The target is a type II toxin-antitoxin system RelE family toxin from Desulfovibrionaceae.

Target sequence: MAARHWKVRFSNKAAKQAGKLPQHIRDSLLTLATDMELSGPMQPSWRNFSKMRNKRGEYYHCHLNGGKPRYVAVWTVADNTVRIIEVIYAGSHENADYRRLD

Starting nanobody, numbered sequentially along the chain: QVQLQESGGGLVQPGGSLRLSCAASGFTISTYYLRWYRQAPGEEREFVAFISDTGSSINYADSVKGRFTISRDNGKNTLYLQMNSLKPEDTAVYFCVAQTFYRRSSWGQGTQVTVSS

Structure prediction before any mutation:
């Protein structure tokens, strides 16, 4: 137990969205969450990973699958000092408005 | 207290088998997604196997497919990893992980598996 881990949580909205995802997408999302716990918010090995910035700060996204419909996850660093990542969206790419996430 | 405790590790010859157990206490695994990870000396932790909360979805790392089997017994509140045809490359500390979308994940302390002639 020497490695420092990030804490990953889901916002209430993202947790509810996750419950509605197809099983294989939920599996991918939990894999992503574990990868973030182990290595932090930068996940370049994930499909279409990008780090972006809006008025509220930095946010990150990747695709959870390669097929259709396309699903994405969006996360932020909620607290860099205690290493908390928050997943704020987990749903279809078509309905994602992560550029305006509140 | 919420805890996961791995057991069943040990020293085994190449080609041998081991069965790891991960007993949960302080919570019920029935609604949790469960995983095994491993860490060899000087390496980062790597994914080994996954089983969904219902058991309907199971995935393995390519390096262990066909040799390892993950399973869960909700009645005994325990996760298992059956490891067959073990290779020296499987030598590592094995950790279990329990996850939900509503709480932080829980990690066990690990159990050592050593495959050596």
């Amino acid at each position: 137990m020497a490695a420092r881990h990030w804490k990953v949580r889901f916002s209430n909205k993202a947790a509810k969205q996750a419950g509605k995802l197809p099983q294989h997408i939920r599996d991918s999302l939990l894999t992503l969450a574990t990868d973030m716990e182990l290595s932090g918010p930068m996940q370049p090995s994930w499909r279409n990973f990008s780090k972006m910035r809006n008025k509220r700060g930095e946010y990150y996204h990747c695709h959870l699958n390669g097929g259709k419909p396309r699903y994405v996850a969006v996360w932020t660093v909620a607290d860099n000092t205690v290493r908390i990542i928050e997943v704020i969206y987990a749903g279809s790419h078509e309905n994602a408005d992560y550029r305006r996430l509140d | 207290q919420v805890q996961l405790q791995e057991s069943g590790g040990g020293l085994v010859q190449p080609g041998g088998s081991l069965r790891l157990s991960c007993a949960a206490s302080g919570f019920t695994i029935s609604t949790y997604y469960l995983r095994w990870y491993r860490q060899a000396p000087g390496e980062e932790r790597e994914f080994v196997a996954f089983i969904s909360d219902t058991g309907s979805s199971i995935n393995y790392a390519d390096s262990v497919k066909g040799r390892f089997t993950i399973s869960r017994d909700n009645g005994k509140n325990t996760l298992y990893l059956q490891m067959n045809s073990l290779k020296p490359e499987d030598t590592a500390v094995y950790f279990c992980v329990a996850q939900t979308f509503y709480r932080r994940s829980s990690w066990g302390q690990g159990t050592q598996v050593t495959v050596s002639s």

All structures and binding outcomes here are computational predictions, and none has been measured.

Q: What does the replacement Y102E do in the nanobody's CDR3?

A: It is predicted to be very harmful. Tyr102 rests against Ala15 in a target helix, whereas the glutamate variant has no reliable binding pose. Trading an aromatic ring for a charge may cost a nonpolar contact that matters in this sequence. The starting design remains the parent sequence.

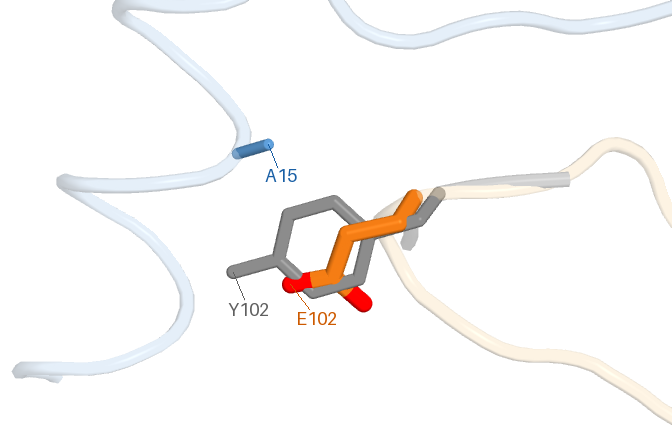
Y102E is shown beside target Ala15, with the old side chain in gray, the new one in orange and target residues in blue. These views use one predicted model apiece and draw its polar contacts as dashes; the text follows the consensus of the predictions, so the two can differ.

Q: How does a variant with Y33I in CDR1 and F50K and S52H in CDR2 fare?

A: The combination is predicted to be very harmful. In the parent sequence, Tyr33 hydrogen-bonds to target Arg26 and lies against Leu30, Phe50 leans on target Asp27, and Ser52 only grazes the target. The variant cannot be placed with confidence. Isoleucine cannot make the tyrosine's hydrogen bond and lysine lacks a flat ring, but no single replacement can be blamed. None is kept.

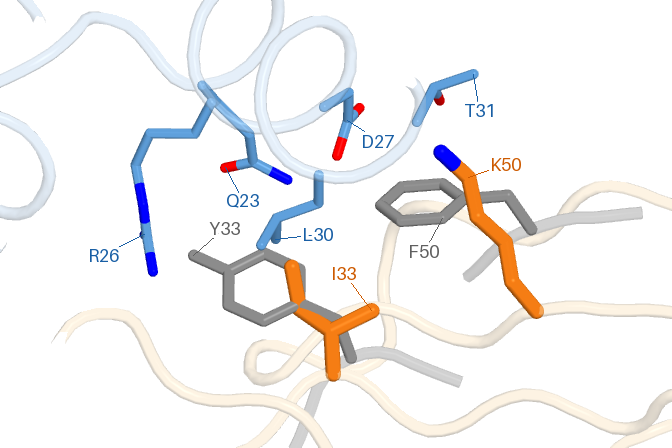
Y33I and F50K are shown with target Gln23, Arg26, Asp27, Leu30 and Thr31.

Q: What about T100N in CDR3?

A: This replacement is predicted to be helpful. Thr100 only brushes target Leu30, and Asn100 does the same, so the contacts do not explain the gain. Asparagine accommodates different backbone shapes from the branched threonine, so an effect on the loop is possible. The variant becomes the parent sequence.

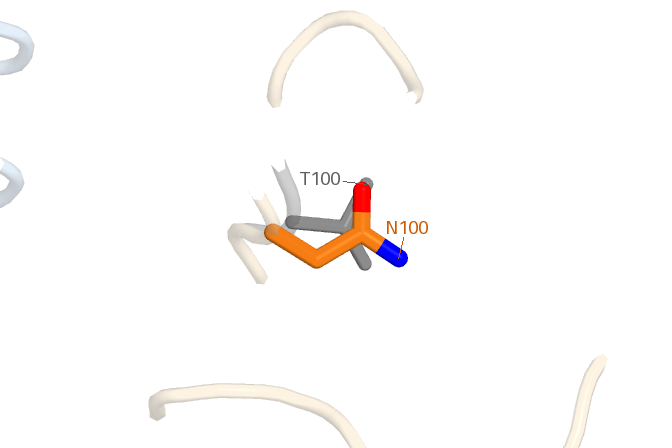
T100N is shown with no target residue close enough to be drawn.

Q: What happens with R35P in CDR1, F50W in CDR2 and S105V in CDR3?

A: Together they are predicted to be harmful. The binder's Arg35 hydrogen-bonds to target Thr31 and the Leu30 backbone, and its Ser105 to target Glu37. Neither Pro35 nor Val105 keeps a stable contact, while Trp50 lies against target Asp27 as phenylalanine does.

The pose also shifts. The binder's Arg104 gains a salt bridge to Glu37, but Tyr33 loses its hydrogen bond to target Arg26, and Gln99 loses those to target Leu30 and Thr34. The new charge pair apparently cannot make up for the bonds lost along the helix, and the parent sequence stands.

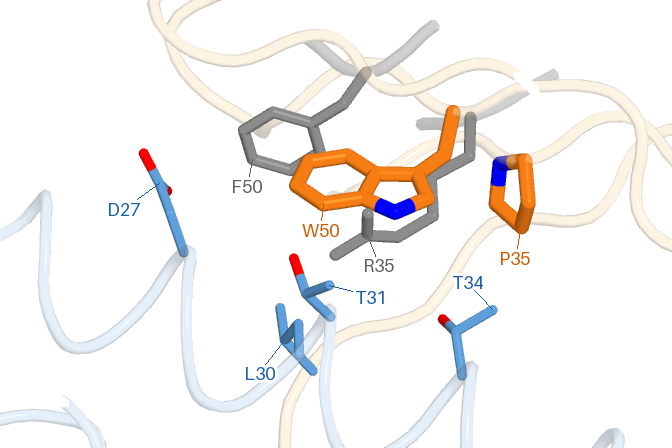
R35P and F50W are shown with target Asp27, Leu30, Thr31 and Thr34.

Q: How does S57R in CDR2 affect the design?

A: The prediction is that it is very harmful. Ser57 hydrogen-bonds to target Asp27, and with arginine no dependable pose emerges. Arginine could in principle pair with aspartate, but it may be too long for a gap that serine already spans. Ser57 stays.

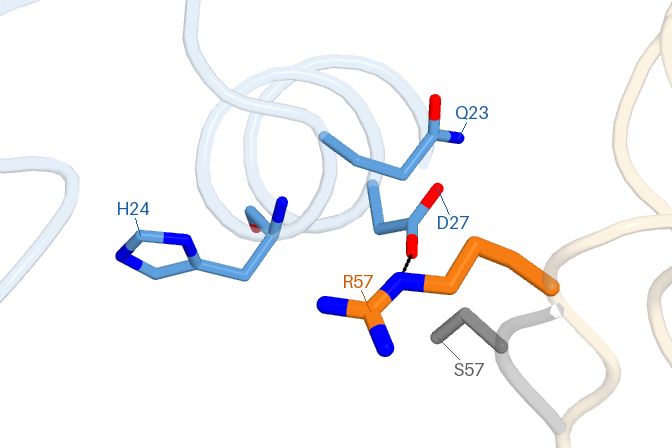
S57R is shown with target Gln23, His24 and Asp27.

Q: What follows from D53N in CDR2 with S105N in CDR3?

A: This pair is predicted to be very harmful. Asp53 sits at the fringe of the interface near target Gln23, while Ser105 hydrogen-bonds to target Glu37. The variant has no trustworthy pose. Asparagine may not reproduce the geometry of serine's bond, though the lost charge at position 53 could also matter. Both are set aside.

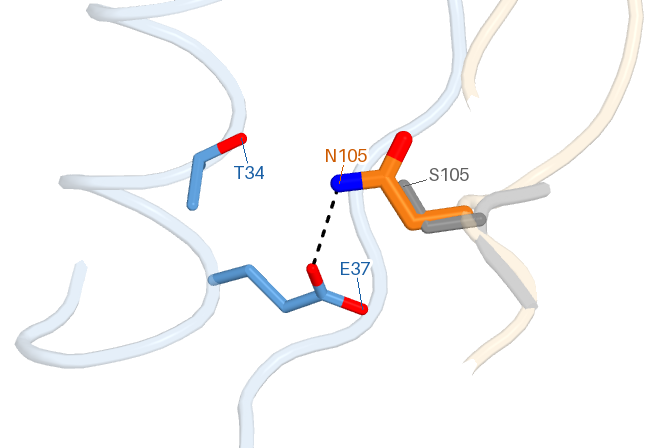
S105N is shown with target Thr34 and Glu37.

Q: What is the effect of Y102E together with R104S, both in CDR3?

A: The variant is predicted to be helpful. In the parent sequence, Arg104 lies against Lys7 on a target strand, bringing like charges together. Ser104 still touches Lys7 and adds a hydrogen bond to the target's Val8 backbone. The binder's Ser105 also gains a backbone hydrogen bond to target Glu37. Glu102 gives up the tyrosine's contact with target Ala15 and forms no lasting one of its own.

Relief of the repulsion is a plausible explanation, although R104S is not tested alone. Y102E by itself is predicted to be very harmful in the starting design, so its effect seems to depend on its neighbours, which now include Asn100 and Ser104. Both replacements enter the parent sequence.

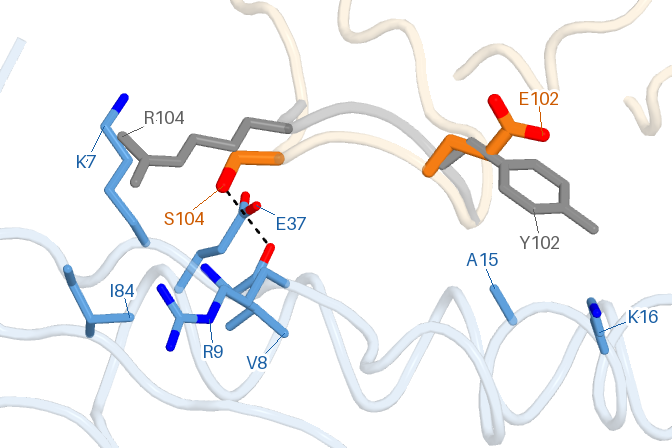
R104S and Y102E are shown with target Lys7, Val8, Arg9, Ala15, Lys16, Glu37 and Ile84.

Q: How do Y33A in CDR1, S56E in CDR2 and F101L in CDR3 perform together?

A: They are predicted to be very harmful. Phe101 nestles among target Phe10, Ala15, Ala18, Arg26, Leu29 and Leu30, a largely hydrophobic pocket that leucine would probably fill less well. Alanine removes the ring and hydroxyl with which Tyr33 meets Leu30 and Arg26, while Ser56 only skims target Gln23. No convincing pose is found, and either aromatic loss could be responsible. The parent sequence is unchanged.

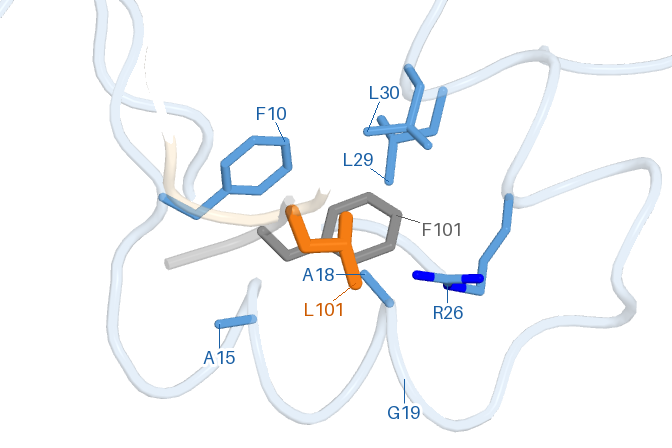
F101L is shown with target Phe10, Ala15, Ala18, Gly19, Arg26, Leu29 and Leu30.

Q: What about T54V in CDR2 with F101Y and S104P in CDR3?

A: This set is predicted to be very harmful, and its binding pose is uncertain. Thr54 makes only glancing contact with target Gln23. Tyrosine at 101 would bring a polar hydroxyl into the pocket that phenylalanine occupies. Proline would restrict the loop where Ser104 bonds to the target's Val8 backbone. These effects cannot be separated, and the variant is dropped.

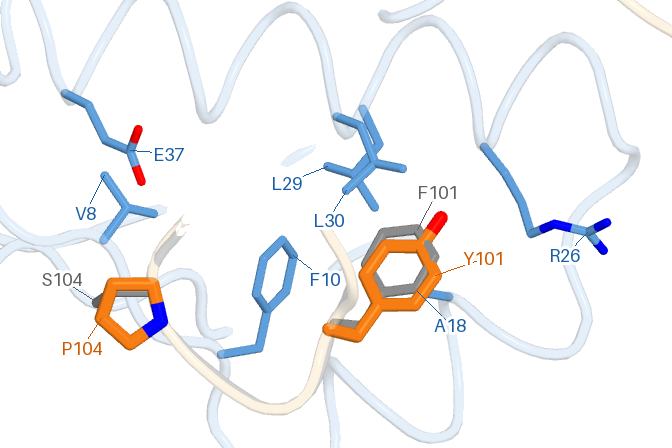
F101Y and S104P are shown with target Val8, Phe10, Ala18, Arg26, Leu29, Leu30 and Glu37.

Q: What comes of F101L, R103K and S104G, all in CDR3?

A: A very harmful effect is predicted, with no reliable pose. Arg103 hardly reaches target Val8, and lysine preserves its charge. Glycine removes the Ser104 side chain beside target Lys7 and may loosen the loop, while leucine takes the ring out of the pocket. Every variant that alters Phe101 fares badly, which suggests it is an anchor, though each carries other replacements too. The parent sequence is retained.

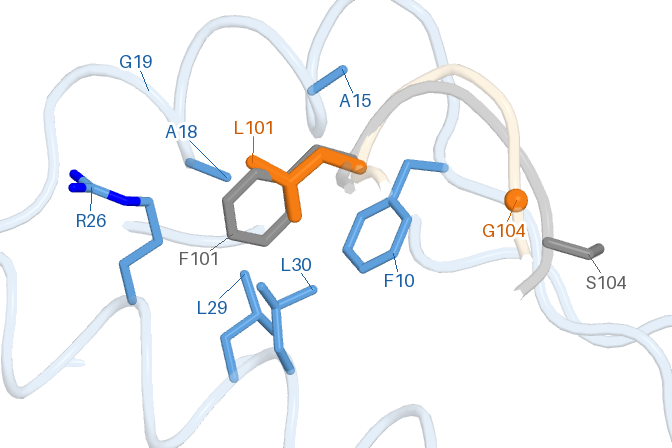
F101L and S104G are shown with target Phe10, Ala15, Ala18, Gly19, Arg26, Leu29 and Leu30.

Q: How does the design respond to Y33W in CDR1 and S105M in CDR3?

A: The two are predicted to be very harmful, leaving the complex without a credible pose. Tryptophan is bulkier than Tyr33 and lacks its hydroxyl, so it may not preserve the fit against target Arg26 and Leu30. Methionine cannot repeat the side-chain hydrogen bond from Ser105 to target Glu37. Their separate effects are unknown, and neither is adopted.

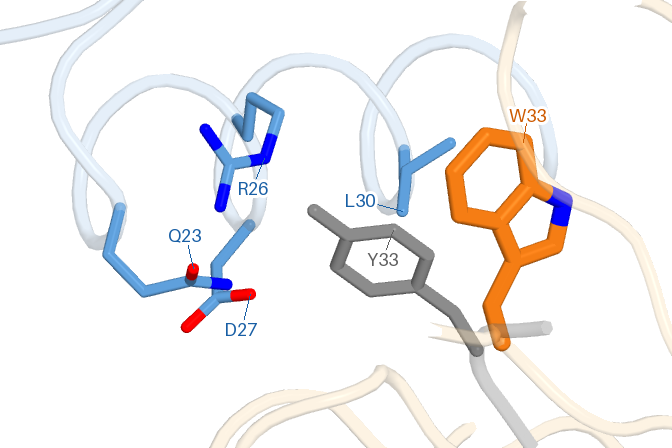
Y33W is shown with target Gln23, Arg26, Asp27 and Leu30.

Q: What do F50Y and S57N in CDR2 do alongside S105A in CDR3?

A: This variant is predicted to be harmful. Tyr50 adds a hydrogen bond to the ring's contact with target Asp27, and Asn57 keeps serine's bond to Asp27 while fitting against it. Ala105 makes backbone hydrogen bonds to target Arg4 and Glu37 but loses the side-chain bond to Glu37. The contacts do not clearly explain the decline, a reminder that added hydrogen bonds need not improve a design. The parent sequence stays.

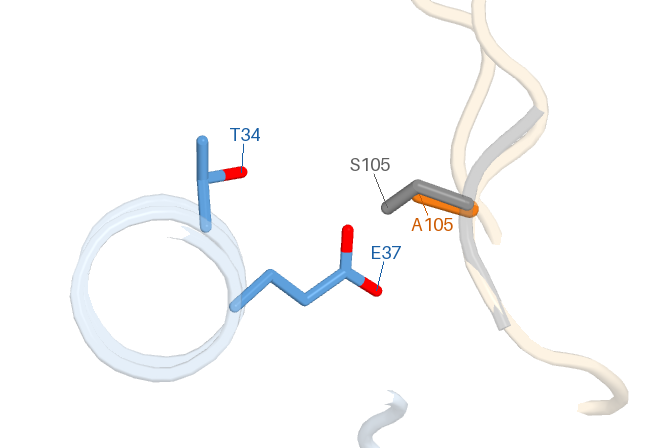
S105A is shown with target Thr34 and Glu37.

Q: What is the result of Q99L, S104E and S105F in CDR3?

A: The combination is predicted to be helpful. Leu99 gives up glutamine's hydrogen bonds to target Thr34 and the Leu30 backbone but keeps its contact with Leu30. Glu104 trades serine's bond to target Val8 for a salt bridge with target Lys7. Phe105 exchanges hydrogen bonds to Glu37 for packing against target Phe10, Ala33 and Glu37.

Matching the lysine's charge and covering nonpolar surface probably outweigh the lost bonds, though no one replacement can take the credit. All three join the parent sequence.

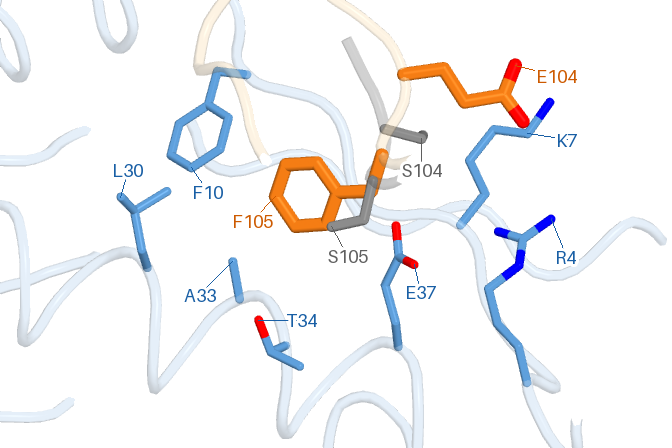
S105F and S104E are shown with target Arg4, Lys7, Phe10, Leu30, Ala33, Thr34 and Glu37.

Q: What does E104L do in CDR3?

A: On its own, it is predicted to be very harmful. Glu104 both lies along target Lys7 and pairs with its charge, and the leucine variant has no dependable pose. Leucine could touch the lysine's carbon chain but offers nothing to its amino group, suggesting that a polar partner matters here. Glu104 is kept.

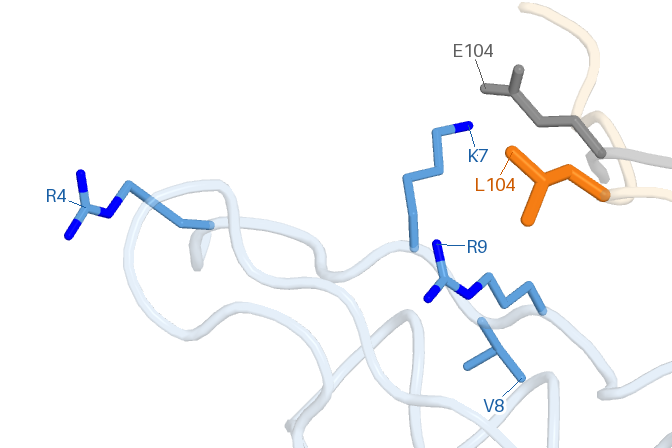
E104L is shown with target Arg4, Lys7, Val8 and Arg9.

Q: How does N59G in CDR2 fare?

A: It is predicted to be helpful. Asn59 only grazes target Asp27, and glycine makes no lasting contact. Elsewhere, the binder's Arg35 comes to rest against target Leu30, and its framework Gln39 against target Met1. Removing the side chain may let the nanobody settle a little differently, an indirect effect. This variant becomes the parent sequence.

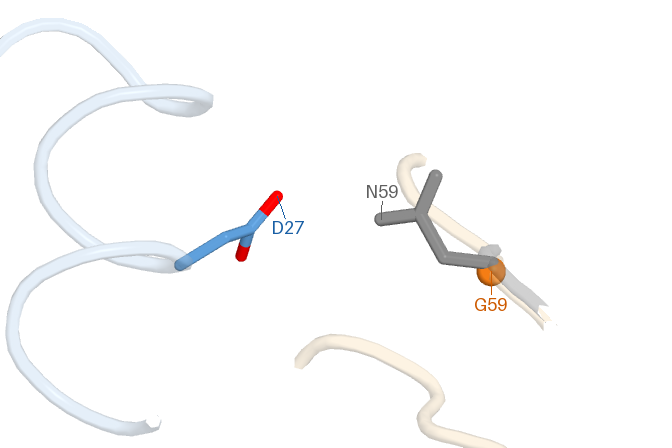
N59G is shown with target Asp27.

Q: What happens with R35S in CDR1 and S52T in CDR2?

A: The pair is predicted to be very harmful, and the variant cannot be positioned reliably. In the parent sequence, Arg35 lies across target Leu30 and Thr31 and hydrogen-bonds to Thr31 and the Asp27 backbone. Serine is probably too short to do this. Ser52 is marginal, near target Gln23, so the lost arginine is the likelier cause, though it is not isolated. Neither replacement is carried forward.

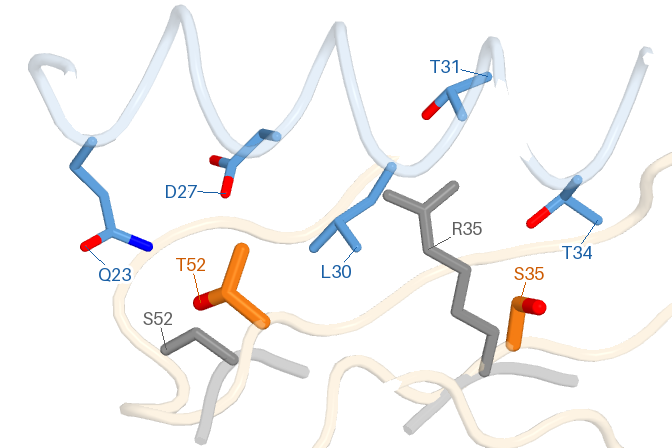
R35S and S52T are shown with target Gln23, Asp27, Leu30, Thr31 and Thr34.

Q: What is the effect of F105Y in CDR3?

A: This replacement is predicted to be very harmful. Phe105 fits against target Phe10, Ala33 and Glu37, whereas tyrosine yields no convincing pose. The only difference is a hydroxyl, which may find neither room nor a hydrogen-bond partner at the ring's tip. Phe105 remains.

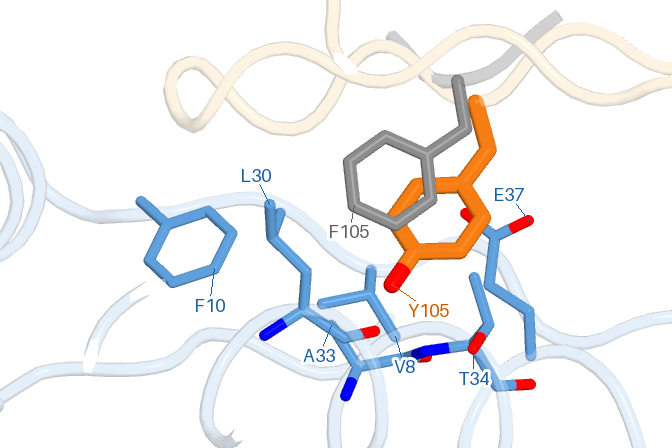
F105Y is laid onto the parent sequence's pose, with target Val8, Phe10, Leu30, Ala33, Thr34 and Glu37.

Q: Which design comes out best overall?

A: It is the one carrying N59G, Q99L, T100N, Y102E, R104E (by way of serine) and S105F. It is predicted to bind far better than the starting nanobody, with a confidently modelled interface.

Its sequence is: QVQLQESGGGLVQPGGSLRLSCAASGFTISTYYLRWYRQAPGEEREFVAFISDTGSSIGYADSVKGRFTISRDNGKNTLYLQMNSLKPEDTAVYFCVALNFEREFSWGQGTQVTVSS

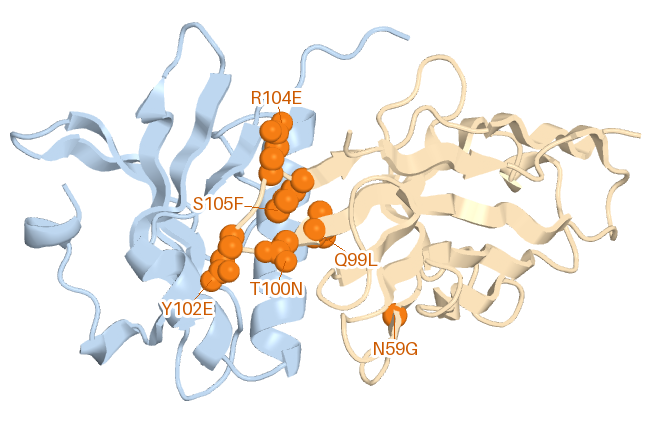
The whole final complex is shown with the target in pale blue, the binder in pale orange and the side chains that differ from the start as orange spheres.

Q: What does this target want from a binder?

A: The predictions favor nonpolar cover for the target's helical face and neighbouring Phe10. The binder's Phe101 fills the pocket bounded by Phe10, Ala15, Ala18, Arg26, Leu29 and Leu30. Its Phe105 covers target Phe10, Ala33 and Glu37, and its Leu99 meets target Leu30 and Thr34. At binder position 104, the predictions favor an acidic side chain facing target Lys7.

They also favor keeping the polar contacts along the helix: binder Tyr33 to Arg26, the long Arg35 to Thr31 and the Asp27 backbone, and the small Ser57 to Asp27, with Phe50 alongside. In the framework, Tyr37 and Trp107 hydrogen-bond to target Thr34 and Glu37 and join Arg45 around target Leu38, though none of these binder positions is varied. Asn100 and Gly59 appear to help indirectly.

The clearest things to avoid are arginine at 57, leucine at 104 and tyrosine at 105, each predicted to be very harmful alone. Replacing Tyr33, Arg35 or Phe101 also looks risky, on the evidence of combined replacements, and glutamate at 102 is tolerated only in the company of other CDR3 changes.